# Minibinder variants against a DUF1232 domain-containing protein

## The starting design and its interface

The starting design was an 89-residue minibinder that sat along a strand near the N terminus of its target, a DUF1232 domain-containing protein from Hyphomonadaceae. All structures and outcomes described here were computed predictions, and none was tested in the laboratory.

Starting design: SEKEFLAEIVFEYEPEDGSDGPKPAVRFDVYRVIDDDGEVYIEINAKAIGNPSIRQKFLALSDIIPVFEEEARKRGQEAVIEVDLVIRR

Target sequence, possibly one domain of the protein: MDVTEQQTVRINFELGPKDIEYFQKRLSKARKNRALRDDDRVILAAEALAVKALESDPPTFVVSRMLTLQNMVAMLKDRDWNLENEDRDRVLEVLAYFADPNDIIPDELPGIGFLDDTIMVDLAAYDLAPELEAYVDFCDNRDELARKEADAQPLKVARDELQSRMRRRRRRRRGGAPETDMITSLFHAG

Folding the sequences together gives this model.
Amino acid sequence: MDVTEQQTVRINFELGPKDIEYFQKRLSKARKNRALRDDDRVILAAEALAVKALESDPPTFVVSRMLTLQNMVAMLKDRDWNLENEDRDRVLEVLAYFADPNDIIPDELPGIGFLDDTIMVDLAAYDLAPELEAYVDFCDNRDELARKEADAQPLKVARDELQSRMRRRRRRRRGGAPETDMITSLFHAG
Amino acid sequence: SEKEFLAEIVFEYEPEDGSDGPKPAVRFDVYRVIDDDGEVYIEINAKAIGNPSIRQKFLALSDIIPVFEEEARKRGQEAVIEVDLVIRR
Repeated sequence: MDVTEQQTVRINFELGPKDIEYFQKRLSKARKNRALRDDDRVILAAEALAVKALESDPPTFVVSRMLTLQNMVAMLKDRDWNLENEDRDRVLEVLAYFADPNDIIPDELPGIGFLDDTIMVDLAAYDLAPELEAYVDFCDNRDELARKEADAQPLKVARDELQSRMRRRRRRRRGGAPETDMITSLFHAG
Repeated sequence: SEKEFLAEIVFEYEPEDGSDGPKPAVRFDVYRVIDDDGEVYIEINAKAIGNPSIRQKFLALSDIIPVFEEEARKRGQEAVIEVDLVIRR
């Protein structure tokens, strides 16, 4: 048995107003480019980024962010989840950054060349929190049903209920502020 | 919970705008923490000094992570690195 003790290291990385402007501009630029919101483009680019990053033997925080990115892409691909129409367009809009090869920074910094991308994953996951929470709960429910060999009828009911919850929570967040202001709220914590 | 200061590590940079003011720097204050459940971890607070650019902040983060990976390895441990964004008000 290979038992390696672990030392958890938590880095609180301080950002200021200029840093917030930097990330906001990159998100805004990508969202305005409608060519980047194509299903195939977003899925292919985000998957390729996650695979490339995970194959580089990266630090733990990069691993966790790339797995989160894979979950956000999975929302677009999962036929049981069947994300459609405006719900689908919303996820594509938020993930548009990953489809722009000019905004992904490959190998700019030695030893941690995916830092910008991990920060952008955090921003995307914050923006898509209602969607991601609902999808993770759906996957957990599906796994439980599969273990019990239950039929597909409960799965459709769970999907419908979770997507309804997703839409209510999304509306609540947007009713108080524009989407850009919601992303900015992540940077005002603390 | 309990928090013990261990070290201060500073990375200084040349100003990118050529000014003669204080050098931009990133300071890492390192603590050992024992939380309410008895779990022990290292907490590092990264603070900007003298207005470093985002590039300089990324360089500092890139430079500090291997330090703790090596220290863990010397103790027969594997470092699990987590990074959280904190907004300066």

Binder strands 3 and 4 flanked the target strand running from Q6 to L15 and paired with it through backbone hydrogen bonds. Binder helix 1 lay over target V9, I11 and F13 and reached the target's helices around D19, F61 and L115. Each candidate was made from, and compared with, the best design so far, called the incumbent.

## The loop before helix 1 and the paired strands

The first candidate changed N to W at position 51, in a binder loop where the asparagine had no lasting contact with the target. The mutation was predicted to be tolerated, and the starting design remained the incumbent. Tryptophan found no stable partner either, so its large ring probably had nothing to contribute from this position.

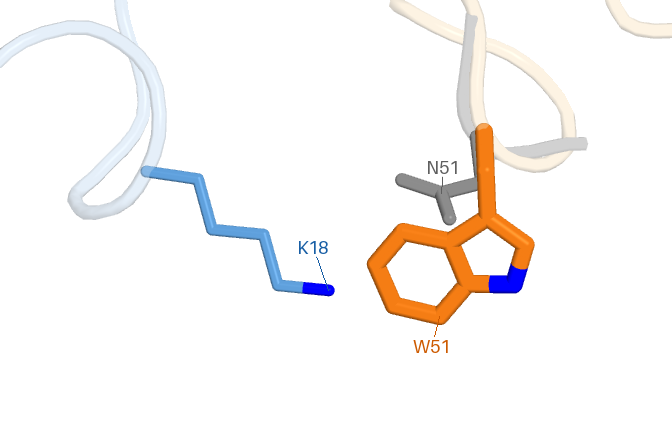
N to W at position 51 near target K18, with the old side chain in gray, the new one in orange and the target in blue. In every panel, a dashed line is a polar contact in that particular model; the text follows the consensus of the predictions, so the two can differ.

In strand 4, V to D at position 80 replaced a valine that rested against target Q6 and T60 while its backbone paired with target Q7 and V9. Predicted binding was essentially unchanged, and the mutation was not kept. Aspartate lost the T60 contact but retained the rest, suggesting that backbone pairing mattered more here than a hydrophobic side chain.

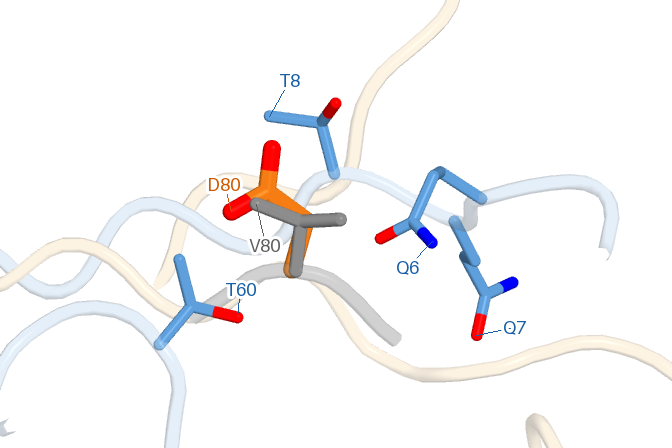
V to D at position 80, with target Q6, Q7, T8 and T60.

The neighbouring mutation was I to M at position 81. Isoleucine touched target V9 and F61 and formed a backbone hydrogen bond with the latter. This change was predicted to be tolerated and left the incumbent in place. Methionine kept that bond and lay against target V9 and I11, apparently flexible and nonpolar enough to do a similar job.

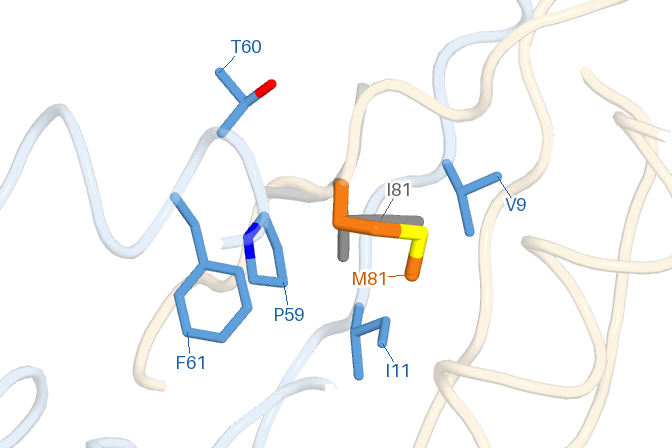
I to M at position 81, among target V9, I11 and F61.

Near the end of strand 4, I to K at position 87 replaced a residue nestled against target L15, I20 and F187. The mutation was predicted to impair binding severely and was rejected. The complex could not be modelled with confidence, so the lysine's contacts were unknown. A likely cause was the cost of putting a charge among hydrophobic side chains.

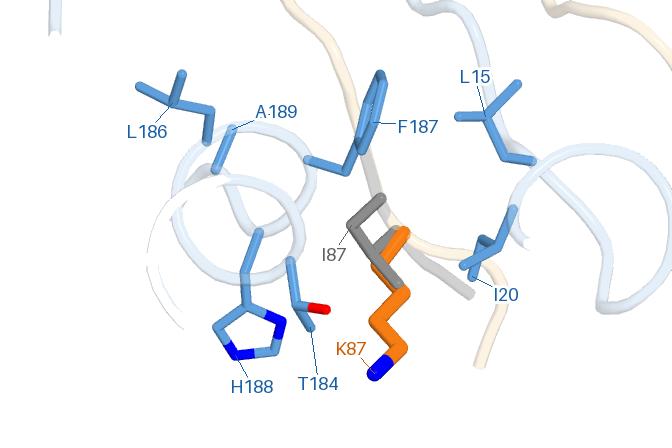
I to K at position 87, with target L15, I20 and F187.

One candidate combined Y to H at position 41 with R to Y at position 88. The tyrosine in strand 3 had lain against target T8 and R10, and the arginine in strand 4 had touched target E14 and paired with the backbone of target L15. Together the mutations were predicted to be neutral, and neither was carried forward. Histidine still touched T8 and hydrogen-bonded to R10, while the new tyrosine reproduced the arginine's contacts. Keeping the same partners may explain why little changed.

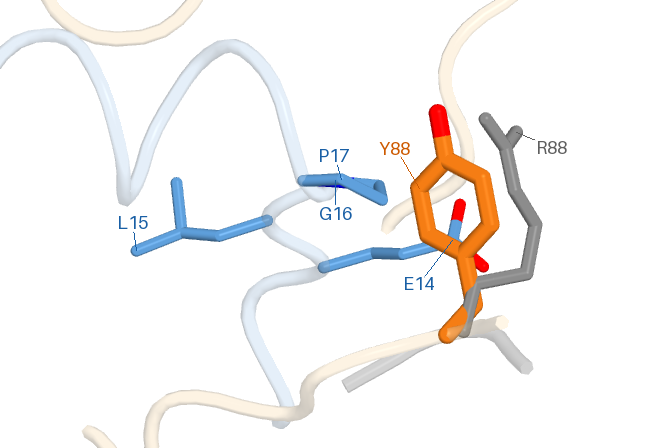
R to Y at position 88, beside target E14, L15, G16 and P17.

In strand 3, I to V at position 44 shortened a side chain that contacted target V9 and I11, at a point where the backbone paired with target R10 and N12. This was predicted to improve binding, and the candidate became the incumbent. Valine kept the pairing and the I11 contact but no longer reached V9, and binder L59 gained a contact with target I112. Removing one carbon while keeping a branched, strand-favoring shape may have let the surrounding surfaces settle together.

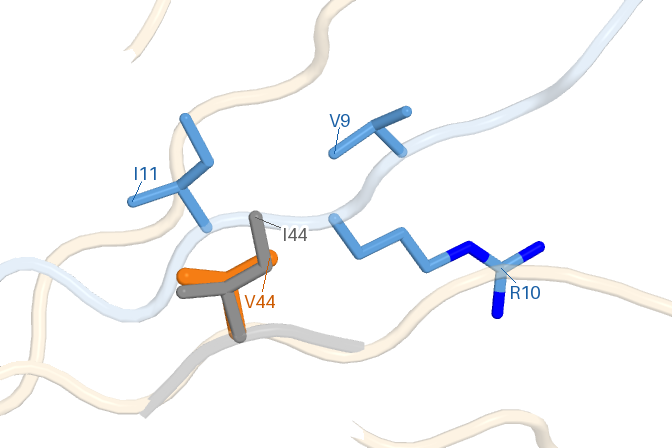
I to V at position 44, with target V9, R10 and I11.

Further along that strand, A to S at position 46 added a hydroxyl to a residue that only grazed target N12 in the incumbent. The mutation was predicted to be tolerated but was not adopted. Serine hydrogen-bonded to the backbone of target N12 and E14 and touched target F13, while binder I87 picked up target I20. The new hydrogen bonds perhaps only repaid the cost of taking polar groups out of water.

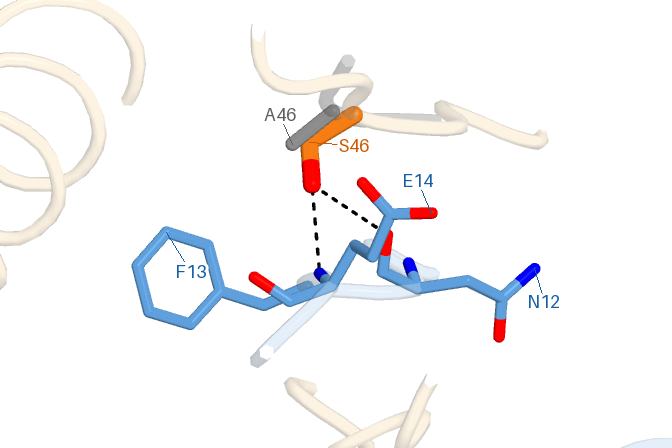
A to S at position 46, with target N12, F13 and E14.

Back in strand 4, A to W at position 79 enlarged a residue that made only slight contact with target Q7 and T60. The change was predicted to be damaging, so alanine stayed. Tryptophan lay against target Q7 and V9, and binder I87 gained target I20. However, binder I81 lost target V9, and binder F58 and L59 both lost target I112. The ring seemed to win its contacts by disturbing the existing fit.

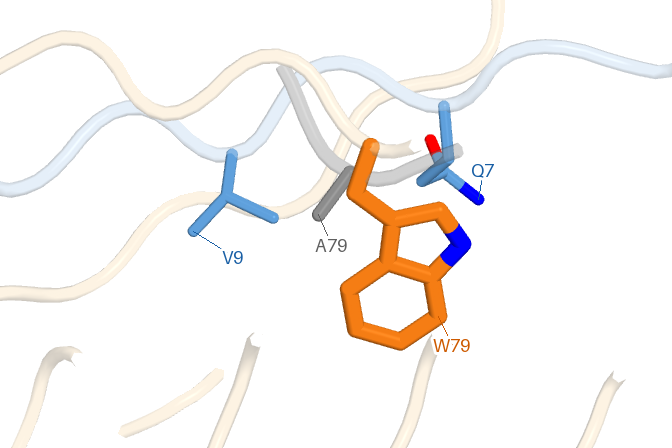
A to W at position 79, with target Q7 and V9.

## Helix 1 and the hydrophobic face of the strands

In helix 1, F to L at position 58 removed an aromatic ring that contacted target F13, F23, I112, D116 and I119. Predicted to be advantageous, the mutation joined binder V44 in a new incumbent. Leucine touched target F13, L109 and D116, and the contact between binder L59 and target I112 disappeared. The contacts alone did not explain the gain, although a smaller hydrophobic residue may have fitted more easily against the target's helices.

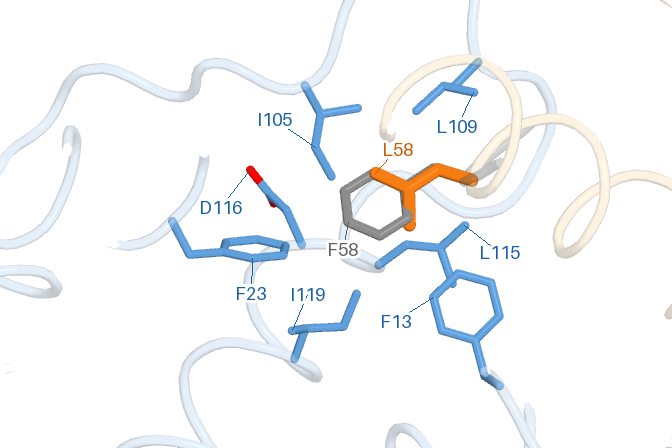
F to L at position 58, among target F13, F23, L109, D116 and I119.

The next candidate paired V to K at position 44 with R to E at position 89. Valine touched target I11 and paired with target R10 and N12. The terminal arginine lay against target P178, E179 and M182, with a hydrogen bond to the E179 backbone. The combination was predicted to impair binding and was dropped. Lysine held no persistent target contact, and glutamate only brushed target P17 and the arginine's former partners. Binder Y41 and I42 lost packing on the target strand, despite new contacts from helix 1. Lysine may have loosened strand 3, or glutamate may have been repelled by target E179, but the effects could not be separated.

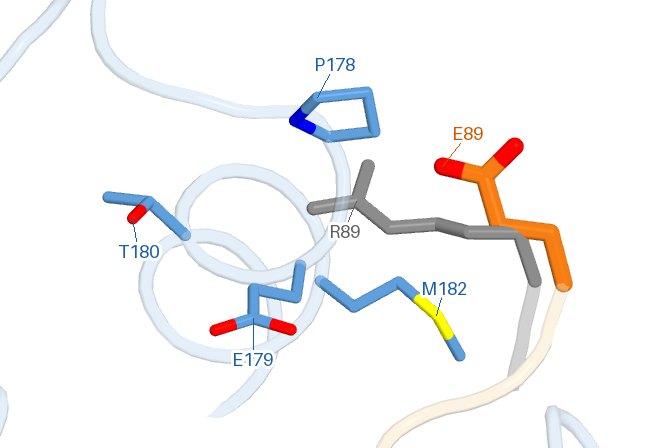
R to E at position 89, with target P178, E179, T180 and M182.

Another pair of mutations was I to T at position 42 and E to L at position 78. Isoleucine contacted target Q7 and V9 and paired with target T8 and R10, while glutamate paired with target E5 and Q7. This candidate was predicted to be strongly damaging, and the incumbent stood. Both positions kept their backbone bonds and leucine touched target Q6, but threonine lost the isoleucine's packing. The binder also shifted, with its I54 leaving target D19 and Y22 and its K57 no longer resting on D19. A smaller, polar side chain beside target V9 was a plausible cause, though neither mutation was tried alone.

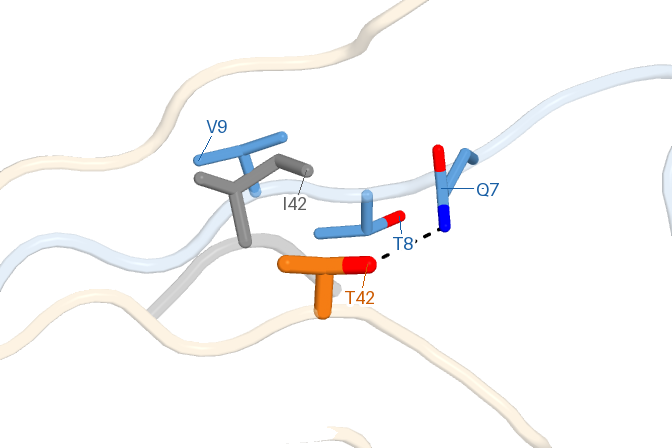
I to T at position 42, with target Q7, T8 and V9.

With I to Y at position 81, an aromatic side chain replaced the isoleucine that touched target V9 and F61 and bonded to the F61 backbone. Binding was predicted to be greatly impaired, and the mutation was discarded. Tyrosine retained only the V9 contact. Further along the strand, binder L85 lost target D122, and binder I87 exchanged target M182 for L15. Since methionine had been tolerated, the rigid ring or its polar hydroxyl probably prevented a close approach to target F61.

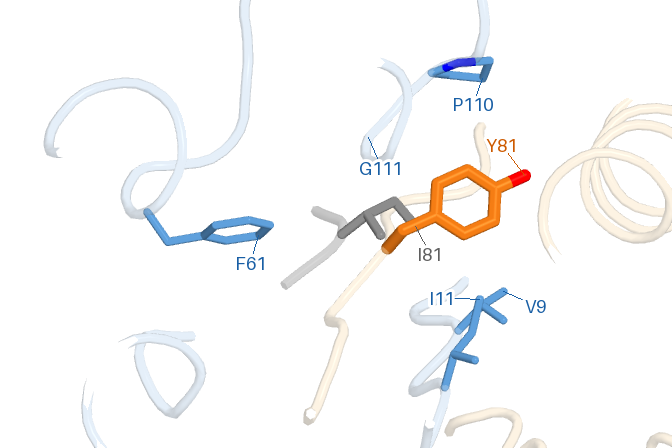
I to Y at position 81, with target V9, I11, F61, P110 and G111.

In helix 1, L to I at position 61 changed the shape of a residue set against target I11, F13 and L115. The swap was predicted to be damaging, and leucine was retained. Isoleucine kept F13 and L115 but lost I11, while binder I87 moved from target M182 to F187. The two side chains are the same size, so branching closer to the backbone likely left isoleucine less able to span this patch.

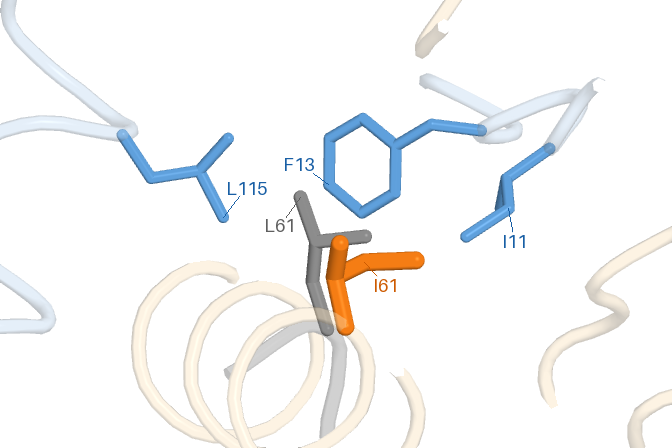
L to I at position 61, with target I11, F13 and L115.

## Strand 4, its preceding loop and the adjoining helix

G to N at position 76 was tried together with V to F at position 80. The loop glycine had only skimmed target T4 and E5, and the valine had contacted target Q6 and T60. The pair was predicted to be tolerated and did not displace the incumbent. Asparagine stayed just as peripheral, while phenylalanine kept Q6 and the backbone pairing but lost T60. Packing elsewhere was redistributed, including a new contact between binder L58 and target I105. As with aspartate earlier, position 80 appeared to act mainly through its backbone.

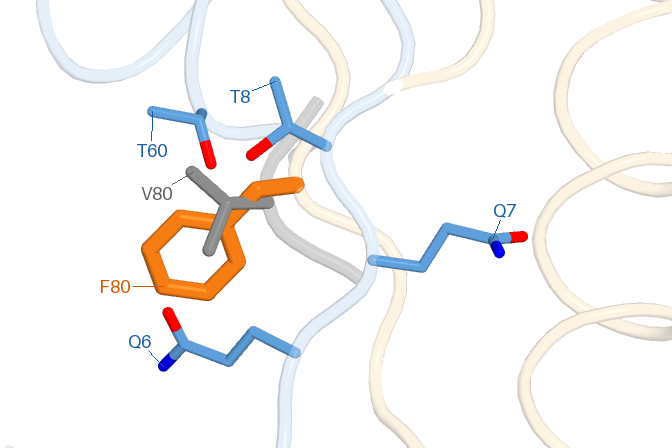
V to F at position 80, with target Q6, Q7, T8 and T60.

The mutation I to M at position 65 altered a helix 1 residue that touched target F61 and I112. No appreciable change in binding was predicted, so isoleucine stayed. Methionine contacted F61 alone, binder I81 traded target V9 for I11, and binder I87 gained target L15. These small exchanges of hydrophobic contact probably balanced out.

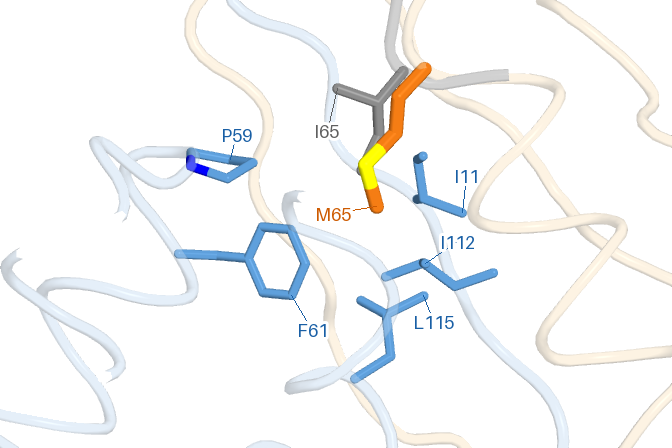
I to M at position 65, with target P59, F61 and I112.

A further candidate combined F to L at position 68, in helix 1, with V to L at position 83, in strand 4. Phenylalanine had touched target V9, while valine had touched target I11 and F61 and formed a hydrogen bond from its backbone to target R65. The pair was predicted to improve binding, and both mutations entered the incumbent. Each leucine kept its predecessor's partners, with binder L68 also reaching target I11 and binder L83 also reaching target F13. Binder V40, A46 and I65 gained contacts with target Q7, F13 and P59 respectively, although binder I81 lost target V9. Shrinking one side chain and lengthening the other may have matched the target strand more closely, but neither could be credited alone.

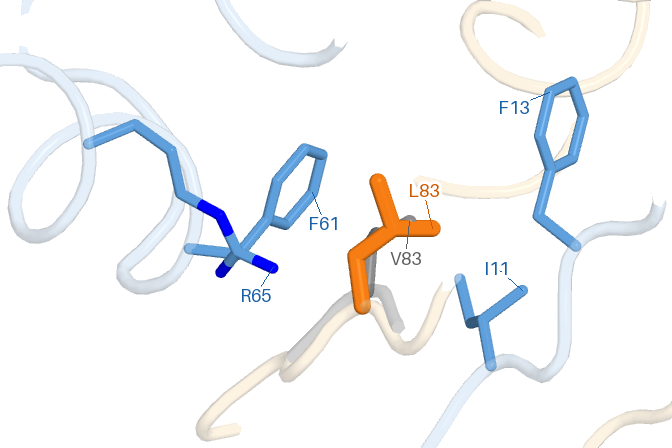
V to L at position 83, among target I11, F13, F61 and R65.

On that background, I to K at position 81 replaced an isoleucine that now lay against target I11 and F61 and still bonded to the F61 backbone. Lysine was predicted to impair binding and was not kept. It touched only target Q6, and binder V40, Q77 and E78 lost contacts with target Q7 or E5. The charged side chain presumably avoided the hydrophobic site, loosening the nearby end of the strand pairing.

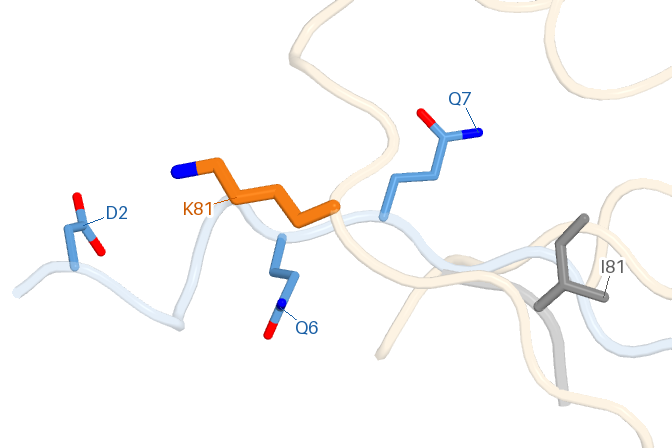
I to K at position 81, with the old binder laid onto the new pose beside target D2, Q6 and Q7.

The mutation E to D at position 82 shortened a side chain that lay along target R10 and formed a salt bridge with it, while the backbone paired with target V9 and I11. It was predicted to be tolerated, leaving the incumbent unchanged. Aspartate preserved the pairing and formed its salt bridge with target R65 instead, and binder I65 lost target P59. One arginine partner apparently substituted for the other.

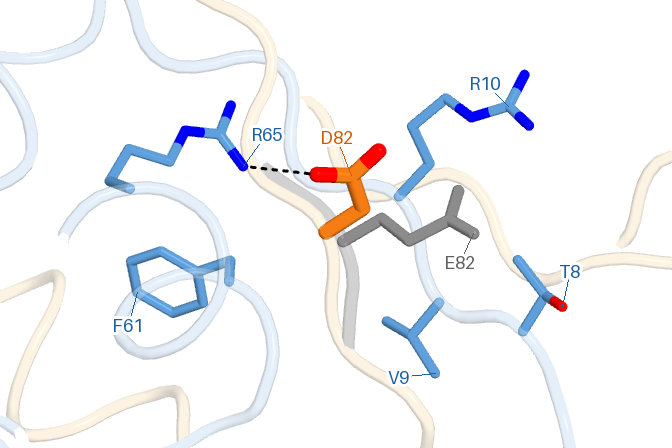
E to D at position 82, with target V9, R10 and R65.

## The whole interface

The best design overall carried I to V at position 44, F to L at positions 58 and 68, and V to L at position 83. It was predicted to bind far better than the starting design, and its interface was modelled with confidence.

Final design: SEKEFLAEIVFEYEPEDGSDGPKPAVRFDVYRVIDDDGEVYIEVNAKAIGNPSIRQKLLALSDIIPVLEEEARKRGQEAVIELDLVIRR

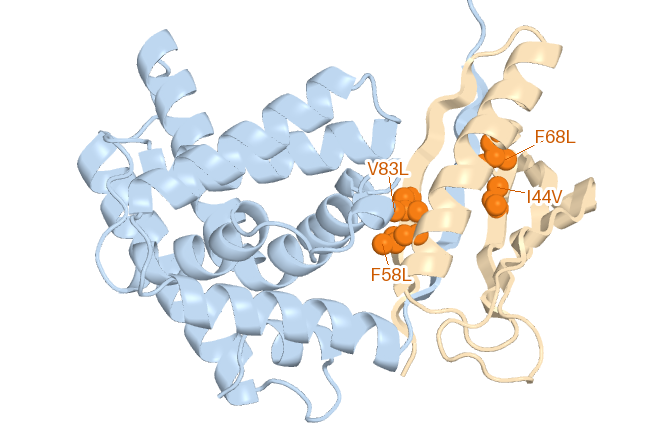
The final complex, with the target in pale blue, the binder in pale orange and the side chains that differ from the start as orange spheres.

The predictions favored a binder that paired with both edges of the target's N-terminal strand, through binder positions 42 to 46 and 78 to 88, and covered target V9, I11, F13 and L15 with aliphatic side chains of moderate size. The preferred binder residues were valine at position 44, leucine at 58 and 61, leucine at 68 and 83 taken together, and isoleucine at 42, 81 and 87. Methionine served about as well as isoleucine at 65 and 81. Shape appeared to matter more than bulk.

There was more freedom at binder positions 41, 46, 51, 76, 80 and 88, and either acidic residue suited position 82. The predictions argued against lysine at 81 or 87, tryptophan at 79, tyrosine at 81 and isoleucine at 61. Polar or charged residues at 42 and 44 also looked best avoided, although that evidence came only from paired mutations.